# Fitting a nanobody to UPF0235 protein JO225_15270

A lone tryptophan sits on a helix of the target, UPF0235 protein JO225_15270, next to an aspartate. The site around it includes strands, loops and another helix bearing both acidic and basic side chains.

Target sequence: MTSRLEVLAKPGARAPGIIRRGDAVVVAVRERAVEGRANDALVRAVADWLGLAPSRVTLIRGESARRKLLMVDGIDEAELRARVAALREG

Starting nanobody: DVQLVESGGGVVQPGGSLRLSCVASGYSFSDLLFGWYRQAPGKEREKVAHIFSTGSANYADSAKGRFTISRDESKNTVYLQMNSLRPEDTAAYYCRAFNYTRLKVYWGQGTLVTVSS

This is the structural model for those sequences.
């Protein structure tokens, strides 16, 4: 079972974390957007949040963009929506 | 500081059961996501189970149908119920907490489980 998750990336952040803003998931990482480092950190953070191996979270769109689309293998759509709703509002 | 204290390990016969506990302190329990990992001698640490604040859980294939992870907010405790234990389940078991609002990982000291005749 695979689901899609759109996130807003914040590379180079002083205060890393995952928060919710309305329906949006914001992923802030300390890594700068250089040579895929921020993207790798973002994928790892999402995998940790969802309790999945990193290989189950794939960046499928937005490699060079703030708005990124991820494929998540191992969680259905309804469960993913519930986990987004449980994030702290920022 | 987040502290995780595991207990409940021991020596059991094949087919036996054990219940592991992990008491968390030093941070809001609801902001932490928990998992159980294990490491057998000479092996890499591997995930066994993960649980969310919603109560939903994910399991490694080796644990499915035999192990159950759960949480009790009132006691700041996460459990791993292990049934139908096999010799290959012998390992040190570690509680892991992830603080998603700070992207920080915390580990307990581990509790040893030995399954042998």
């Amino acid at each position: 079972m695979t689901s899609r998750l759109e996130v807003l990336a914040k590379p180079g952040a002083r205060a890393p974390g995952i928060i919710r803003r309305g329906d949006a998931v914001v992923v802030a990482v300390r890594e700068r957007a250089v040579e895929g480092r921020a993207n790798d950190a973002l994928v790892r953070a999402v995998a940790d949040w969802l309790g999945l191996a990193p290989s189950r979270v794939t960046l499928i769109r937005g490699e060079s963009a703030r708005r990124k689309l991820l494929m998540v293998d191992g969680i259905d759509e309804a469960e993913l929506r519930a986990r987004v709703a449980a994030l702290r509002e920022g | 500081d987040v502290q995780l204290v595991e207990s409940g390990g021991g020596v059991v016969q094949p087919g036996g059961s054990l219940r592991l506990s992990c008491v968390a302190s030093g941070y809001s329990f609801s902001d932490l996501l928990f998992g159980w990992y294990r490491q057998a001698p000479g092996k890499e640490r591997e995930k066994v189970a993960h649980i969310f604040s919603t109560g939903s859980a994910n399991y490694a294939d080796s644990a499915k149908g035999r192990f159950t992870i759960s949480r009790d907010e009132s006691k700041n405790t996460v459990y791993l119920q292990m049934n139908s234990l096999r010799p290959e389940d012998t390992a040190a078991y570690y509680c892991r907490a992830f603080n998603y609002t700070r992207l920080k990982v915390y580990w307990g000291q581990g509790t040893l489980v030995t399954v042998s005749s």

Binding was never measured; all structures and outcomes here are computed predictions. Each design makes replacements in the parent sequence, meaning the best nanobody so far. Numbering runs sequentially along each chain and follows no antibody scheme.

## CDR3 and CDR2

Problem: What does N99D, an added negative charge in CDR3, do?

Solution: It is predicted to be deleterious. N99 has no stable contact with the target, yet the variant cannot be placed reliably. The contacts do not explain this.

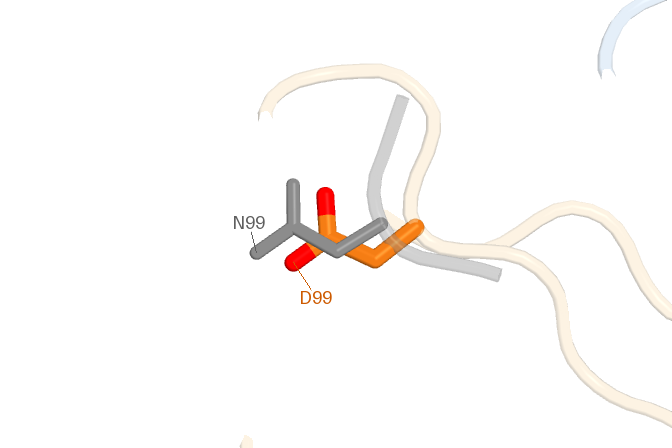
N99D, with no target residue near enough to draw; close-ups show the old side chain gray, the new orange and target residues blue. Here and below, any dashes link polar atoms that lie close in one sampled model; a bond that most other predictions lack is treated as absent in the text.

Problem: How does T54I+L103S, spanning CDR2 and CDR3, fare?

Solution: Computed binding goes down sharply, and the binding mode becomes uncertain. T54 only grazes target E79 and A86, whereas L103 nestles against target P16, G17, I18 and A45. Small, polar serine probably covers that nonpolar patch poorly, though neither replacement is isolated.

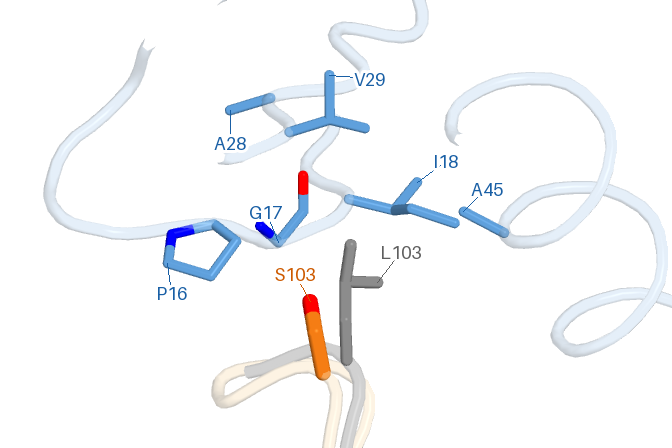
L103S overlaid on the parent pose, with target P16, G17, I18 and A45.

Problem: What follows from R96F in CDR3?

Solution: It is predicted to be very damaging. R96 forms a salt bridge with target D48, which uncharged phenylalanine cannot reproduce. That loss may explain why no dependable complex emerges.

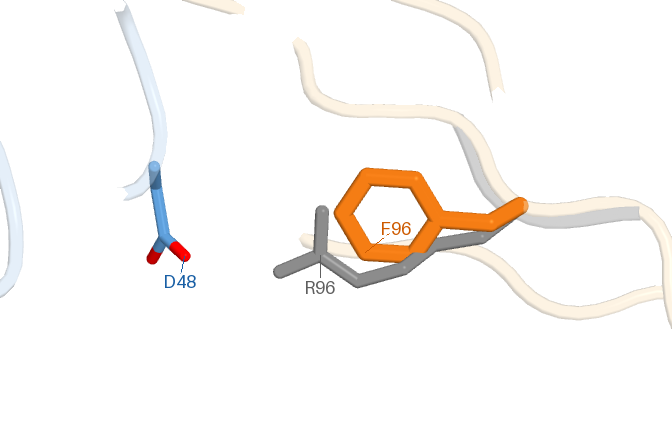
R96F overlaid on the parent pose, beside target D48.

Problem: What is the effect of N58T in CDR2?

Solution: It is predicted to boost binding greatly and gives the new parent sequence. N58 brushes target L50, G51 and R83; threonine brushes only R83. The benefit may be indirect: binder H50 gains a hydrogen bond to the backbone of target G51, and binder Y100 settles against target W49.

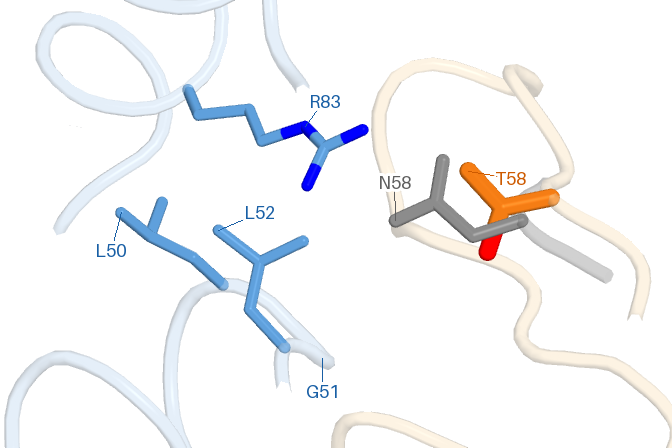
N58T near target L50, G51, L52 and R83.

Problem: How does F52E+L103V, in CDR2 and CDR3, compare?

Solution: The pair is computed to be highly unfavorable, with no settled placement. F52 lies against target L50, G51 and R83, and glutamate swaps its ring for a charge. Valine may be too short for the patch around target I18. Either could be responsible.

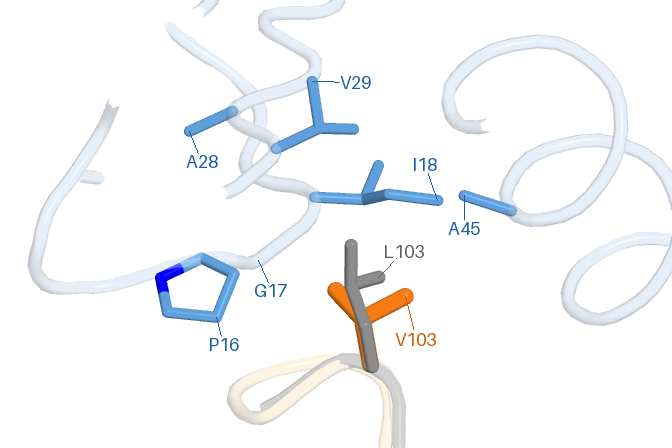
L103V overlaid on the parent pose, facing target P16, G17, I18 and A45.

## The rim and the tryptophan's helix

Problem: What happens with S28A+R102Y, in CDR1 and CDR3?

Solution: Computed binding goes far down. Light contacts vanish, from S28 to target R88 and from R102 to target P16 and G17. Binder H50 lets go of target G51, whose backbone bonds to binder Y37 instead. Binder K47 pairs with target E79 but nears the like-charged R83. This rearrangement may matter more than the rim contacts.

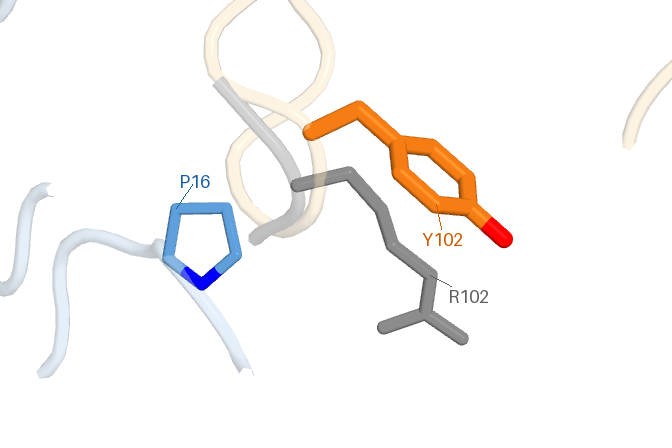
R102Y near target P16.

Problem: What does L33D in CDR1 do?

Solution: It is predicted to be strongly deleterious. Leucine skims target D48 and W49; aspartate holds no lasting contact, and binder H50 loses its hydrogen bond to target G51. Repulsion from target D48 is a plausible cause.

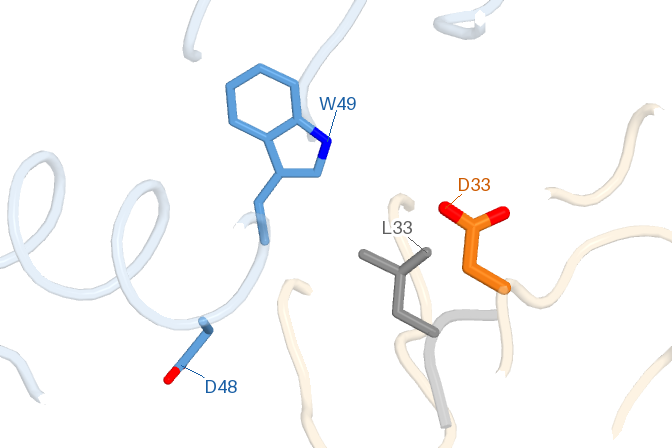
L33D beside target D48 and W49.

Problem: How does exchanging rings in CDR3, F98H, turn out?

Solution: It is predicted to diminish binding greatly. F98 rests on target D48 and W49, while the histidine variant finds no reliable position. A smaller, more polar ring probably suits the tryptophan less well.

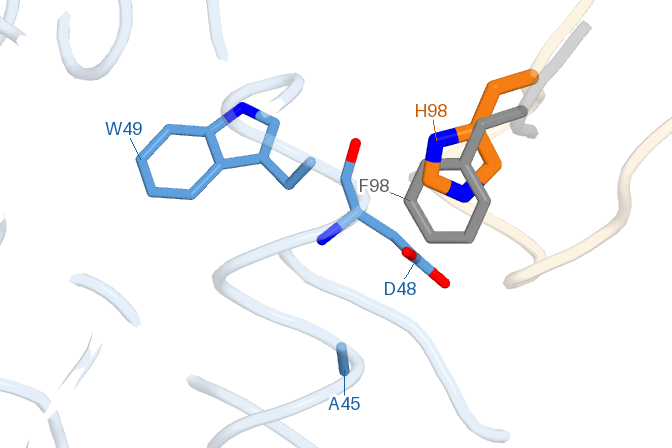
F98H with target A45, D48 and W49.

## The flanking strand, loops and helix

Problem: What comes of S28G+L103P, in CDR1 and CDR3?

Solution: This design is computed to be very unfavorable, and its placement is uncertain. S28 merely grazes target R88, while L103 covers the patch around target I18. Proline shortens that reach and constrains the backbone, and glycine may loosen CDR1; their effects cannot be separated.

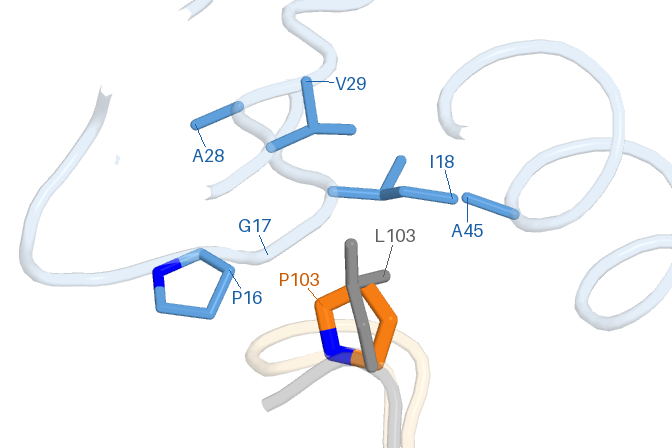
L103P overlaid on the parent pose, by target P16, G17, I18 and A45.

Problem: How does F52T+R102E, in CDR2 and CDR3, fare?

Solution: Computed binding goes down steeply. Position 52 trades target L50, G51 and R83 for A86, and E102 makes no persistent contact. New polar links reach target E79 and R83, but binder H50 leaves target G51 and binder R96 loses its salt bridge to target D48. The gains apparently fall short of the losses.

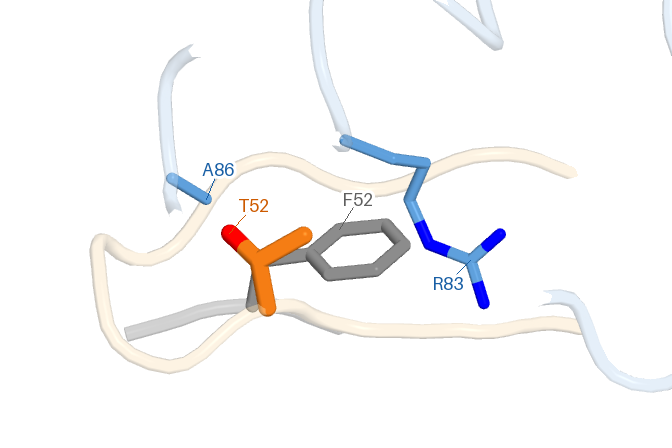
F52T with target R83 and A86, the parent overlaid on the new pose.

Problem: What is the result of Y100R in CDR3?

Solution: It is predicted to be severely damaging. Y100 lies among target I18, W49, L87 and R88, bonds backbone to backbone with I18, and hydrogen-bonds to the R88 backbone. Arginine yields no dependable complex, probably because its flexible, charged side chain fits these largely nonpolar surroundings poorly.

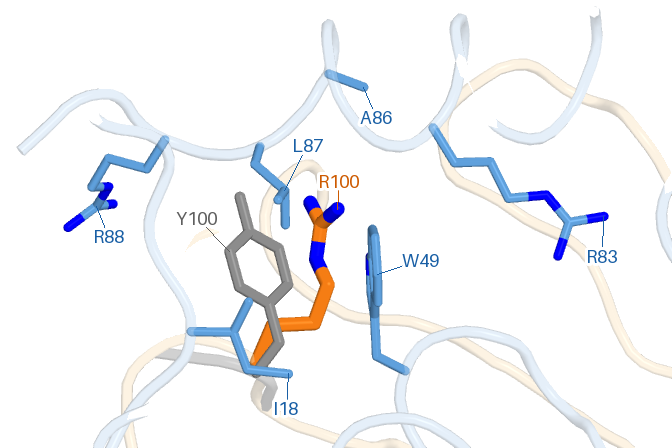
Y100R overlaid on the parent pose, among target I18, W49, L87 and R88.

Problem: What does Y27F+F98V, in CDR1 and CDR3, do?

Solution: The combination is predicted to be strongly deleterious, leaving the binding mode unresolved. Y27 has only a glancing contact with target R88. Losing the F98 ring from target D48 and W49 seems the likelier cause, given F98H, but is not isolated here.

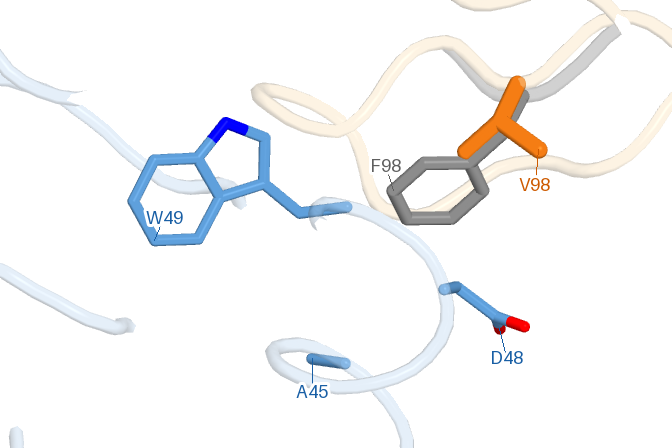
F98V overlaid on the parent pose, near target A45, D48 and W49.

Problem: How does F52L+T58N, both in CDR2, compare?

Solution: It is predicted to be beneficial and becomes the parent sequence. The nanobody shifts: L52 lies along target A82, R83 and A86, leaving L50 and G51, and the restored N58 meets target E79. Leucine plausibly fits the shallow, alanine-lined helix face.

Binder H50 moves its hydrogen bond from target G51 to E79, and binder S30 gains one to target R88. The predicted gain comes despite binder R96 losing its salt bridge and binder K47 approaching target R83.

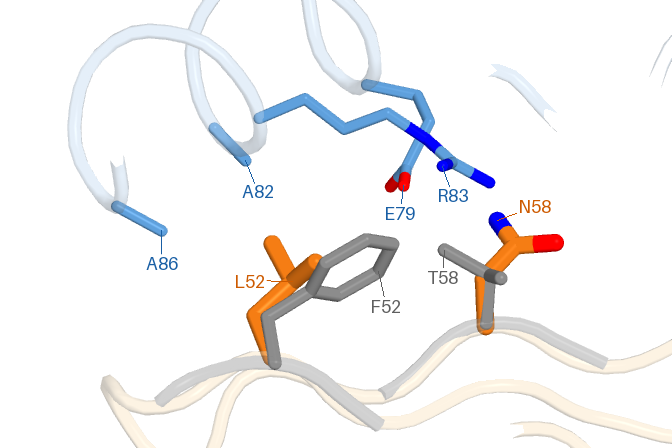
F52L+T58N with target E79, A82, R83 and A86, the parent overlaid on the new pose.

## CDR3 around target D48 and W49

Problem: What follows from F98R+Y100I?

Solution: Computed binding goes down heavily, with no trustworthy placement. In the parent sequence, F98 contacts target I18, D48 and W49, while Y100 contacts target W49 and L87 and keeps its backbone bond to I18. Removing both rings probably strips much of the tryptophan's cover.

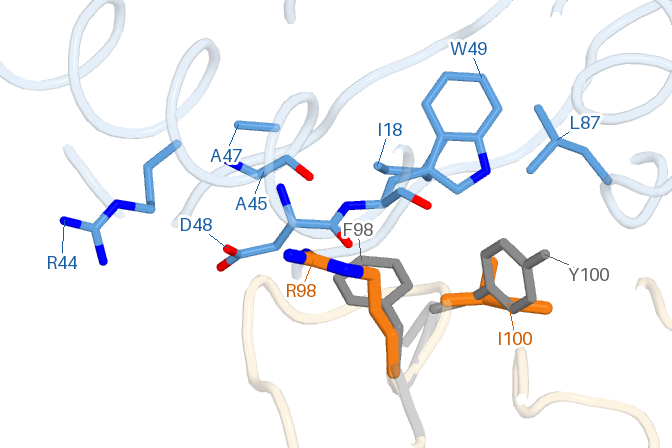
F98R+Y100I overlaid on the parent pose, with target I18, D48, W49 and L87.

Problem: What is the effect of R102A+V105A?

Solution: It is computed to be highly unfavorable. Neither arginine nor alanine at 102 holds a steady contact, but A105 loses valine's fit against target D48. Binder S30 also loses its bond to target R88. The contacts point toward position 105 without proving it.

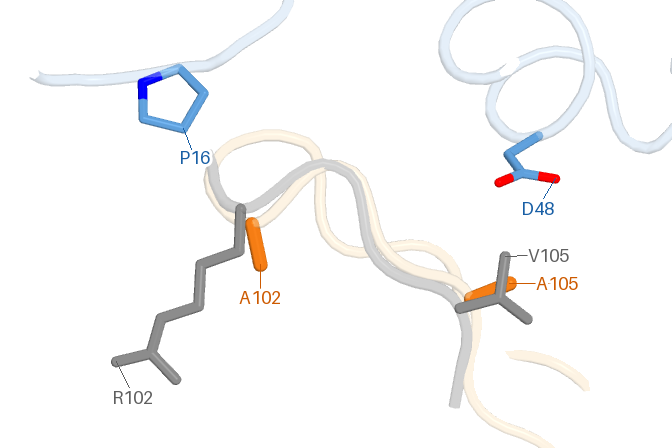
R102A+V105A near target P16 and D48.

Problem: How does V105N fare?

Solution: It is predicted to diminish binding greatly. Asparagine hydrogen-bonds to target D48 where valine simply leans on it, and binder H50 no longer rests against target E79. The new bond may not repay the lost nonpolar contact and the cost of shedding water.

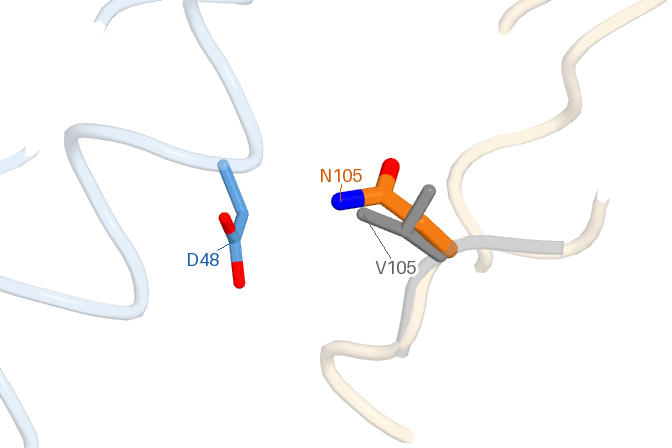
V105N beside target D48.

Problem: What does R96V do?

Solution: It is predicted to be very damaging. In this parent sequence, R96 hydrogen-bonds to the backbone of target D48, and with valine the complex is ill defined. Like phenylalanine, valine has no side-chain donor, suggesting that a long polar reach matters even without the salt bridge.

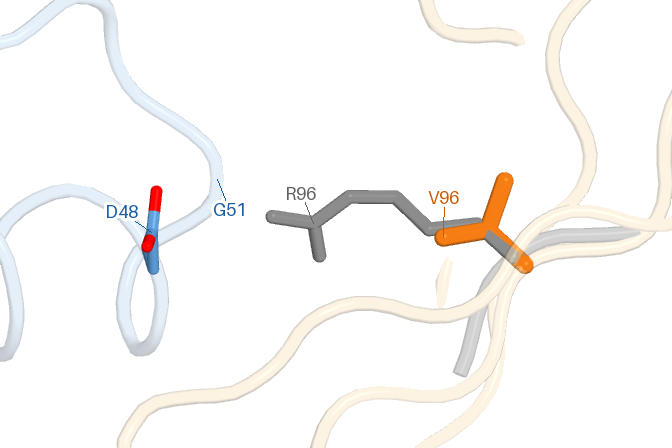
R96V overlaid on the parent pose, near target D48 and G51.

Problem: What happens with Y100K?

Solution: Computed binding goes down sharply. Tyrosine sits against target W49 and L87, whereas the lysine variant has no clear placement. As with arginine, a charged chain seems a poor substitute for the ring, which may also position the backbone bond to target I18.

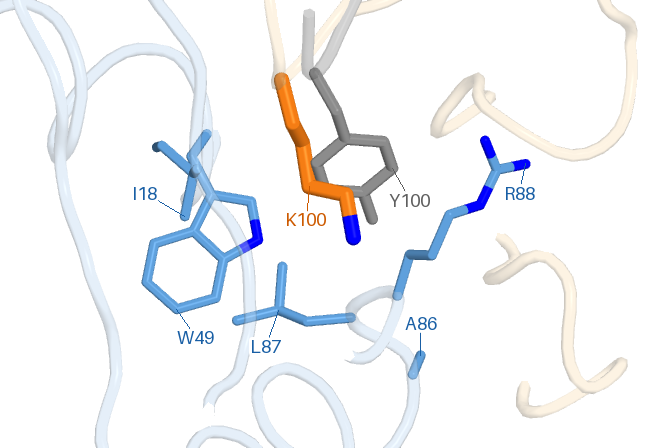
Y100K overlaid on the parent pose, among target I18, W49, L87 and R88.

## The whole interface

The best design overall comes from F52L+T58N: DVQLVESGGGVVQPGGSLRLSCVASGYSFSDLLFGWYRQAPGKEREKVAHILSTGSANYADSAKGRFTISRDESKNTVYLQMNSLRPEDTAAYYCRAFNYTRLKVYWGQGTLVTVSS

Because T58N reverses N58T, only F52L separates it from the start. That single replacement is therefore predicted to be strongly advantageous in the starting nanobody, and the interface is modelled with confidence.

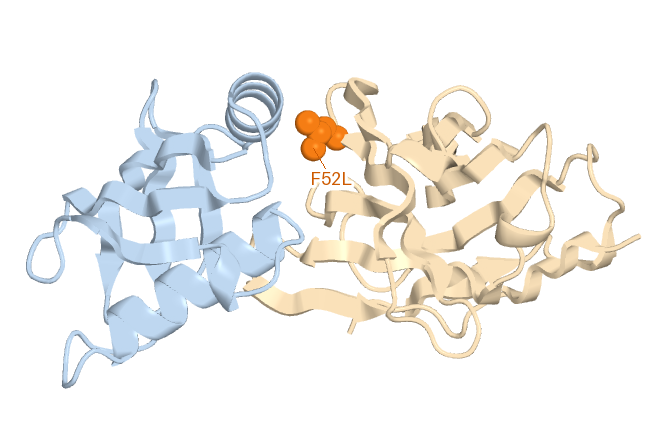
The final complex, target pale blue and binder pale orange, with the F52L side chain as orange spheres.

## What this target wants from a binder

The predictions favor a largely nonpolar CDR3 surface: aromatic F98 and Y100 around target W49, L103 on the patch formed by target P16, G17, I18 and A45, and V105 against target D48. Binder R96 supplies a long hydrogen-bond donor to that aspartate, and the Y100 backbone pairs with target I18.

In CDR2 they favor leucine at 52 along target A82, R83 and A86, with polar H50 and N58 meeting target E79. Threonine at 58 is favorable alongside F52 but untested with L52. In CDR1, the best model has S30 and D31 engaging target R88, and L33 against target W49.

The predictions argue against positive charge at binder position 100, acids at 33 or 99, histidine at 98, asparagine at 105 and nonpolar residues at 96. Shortening L103 or replacing R102 also looks risky, although both are tested only alongside other replacements.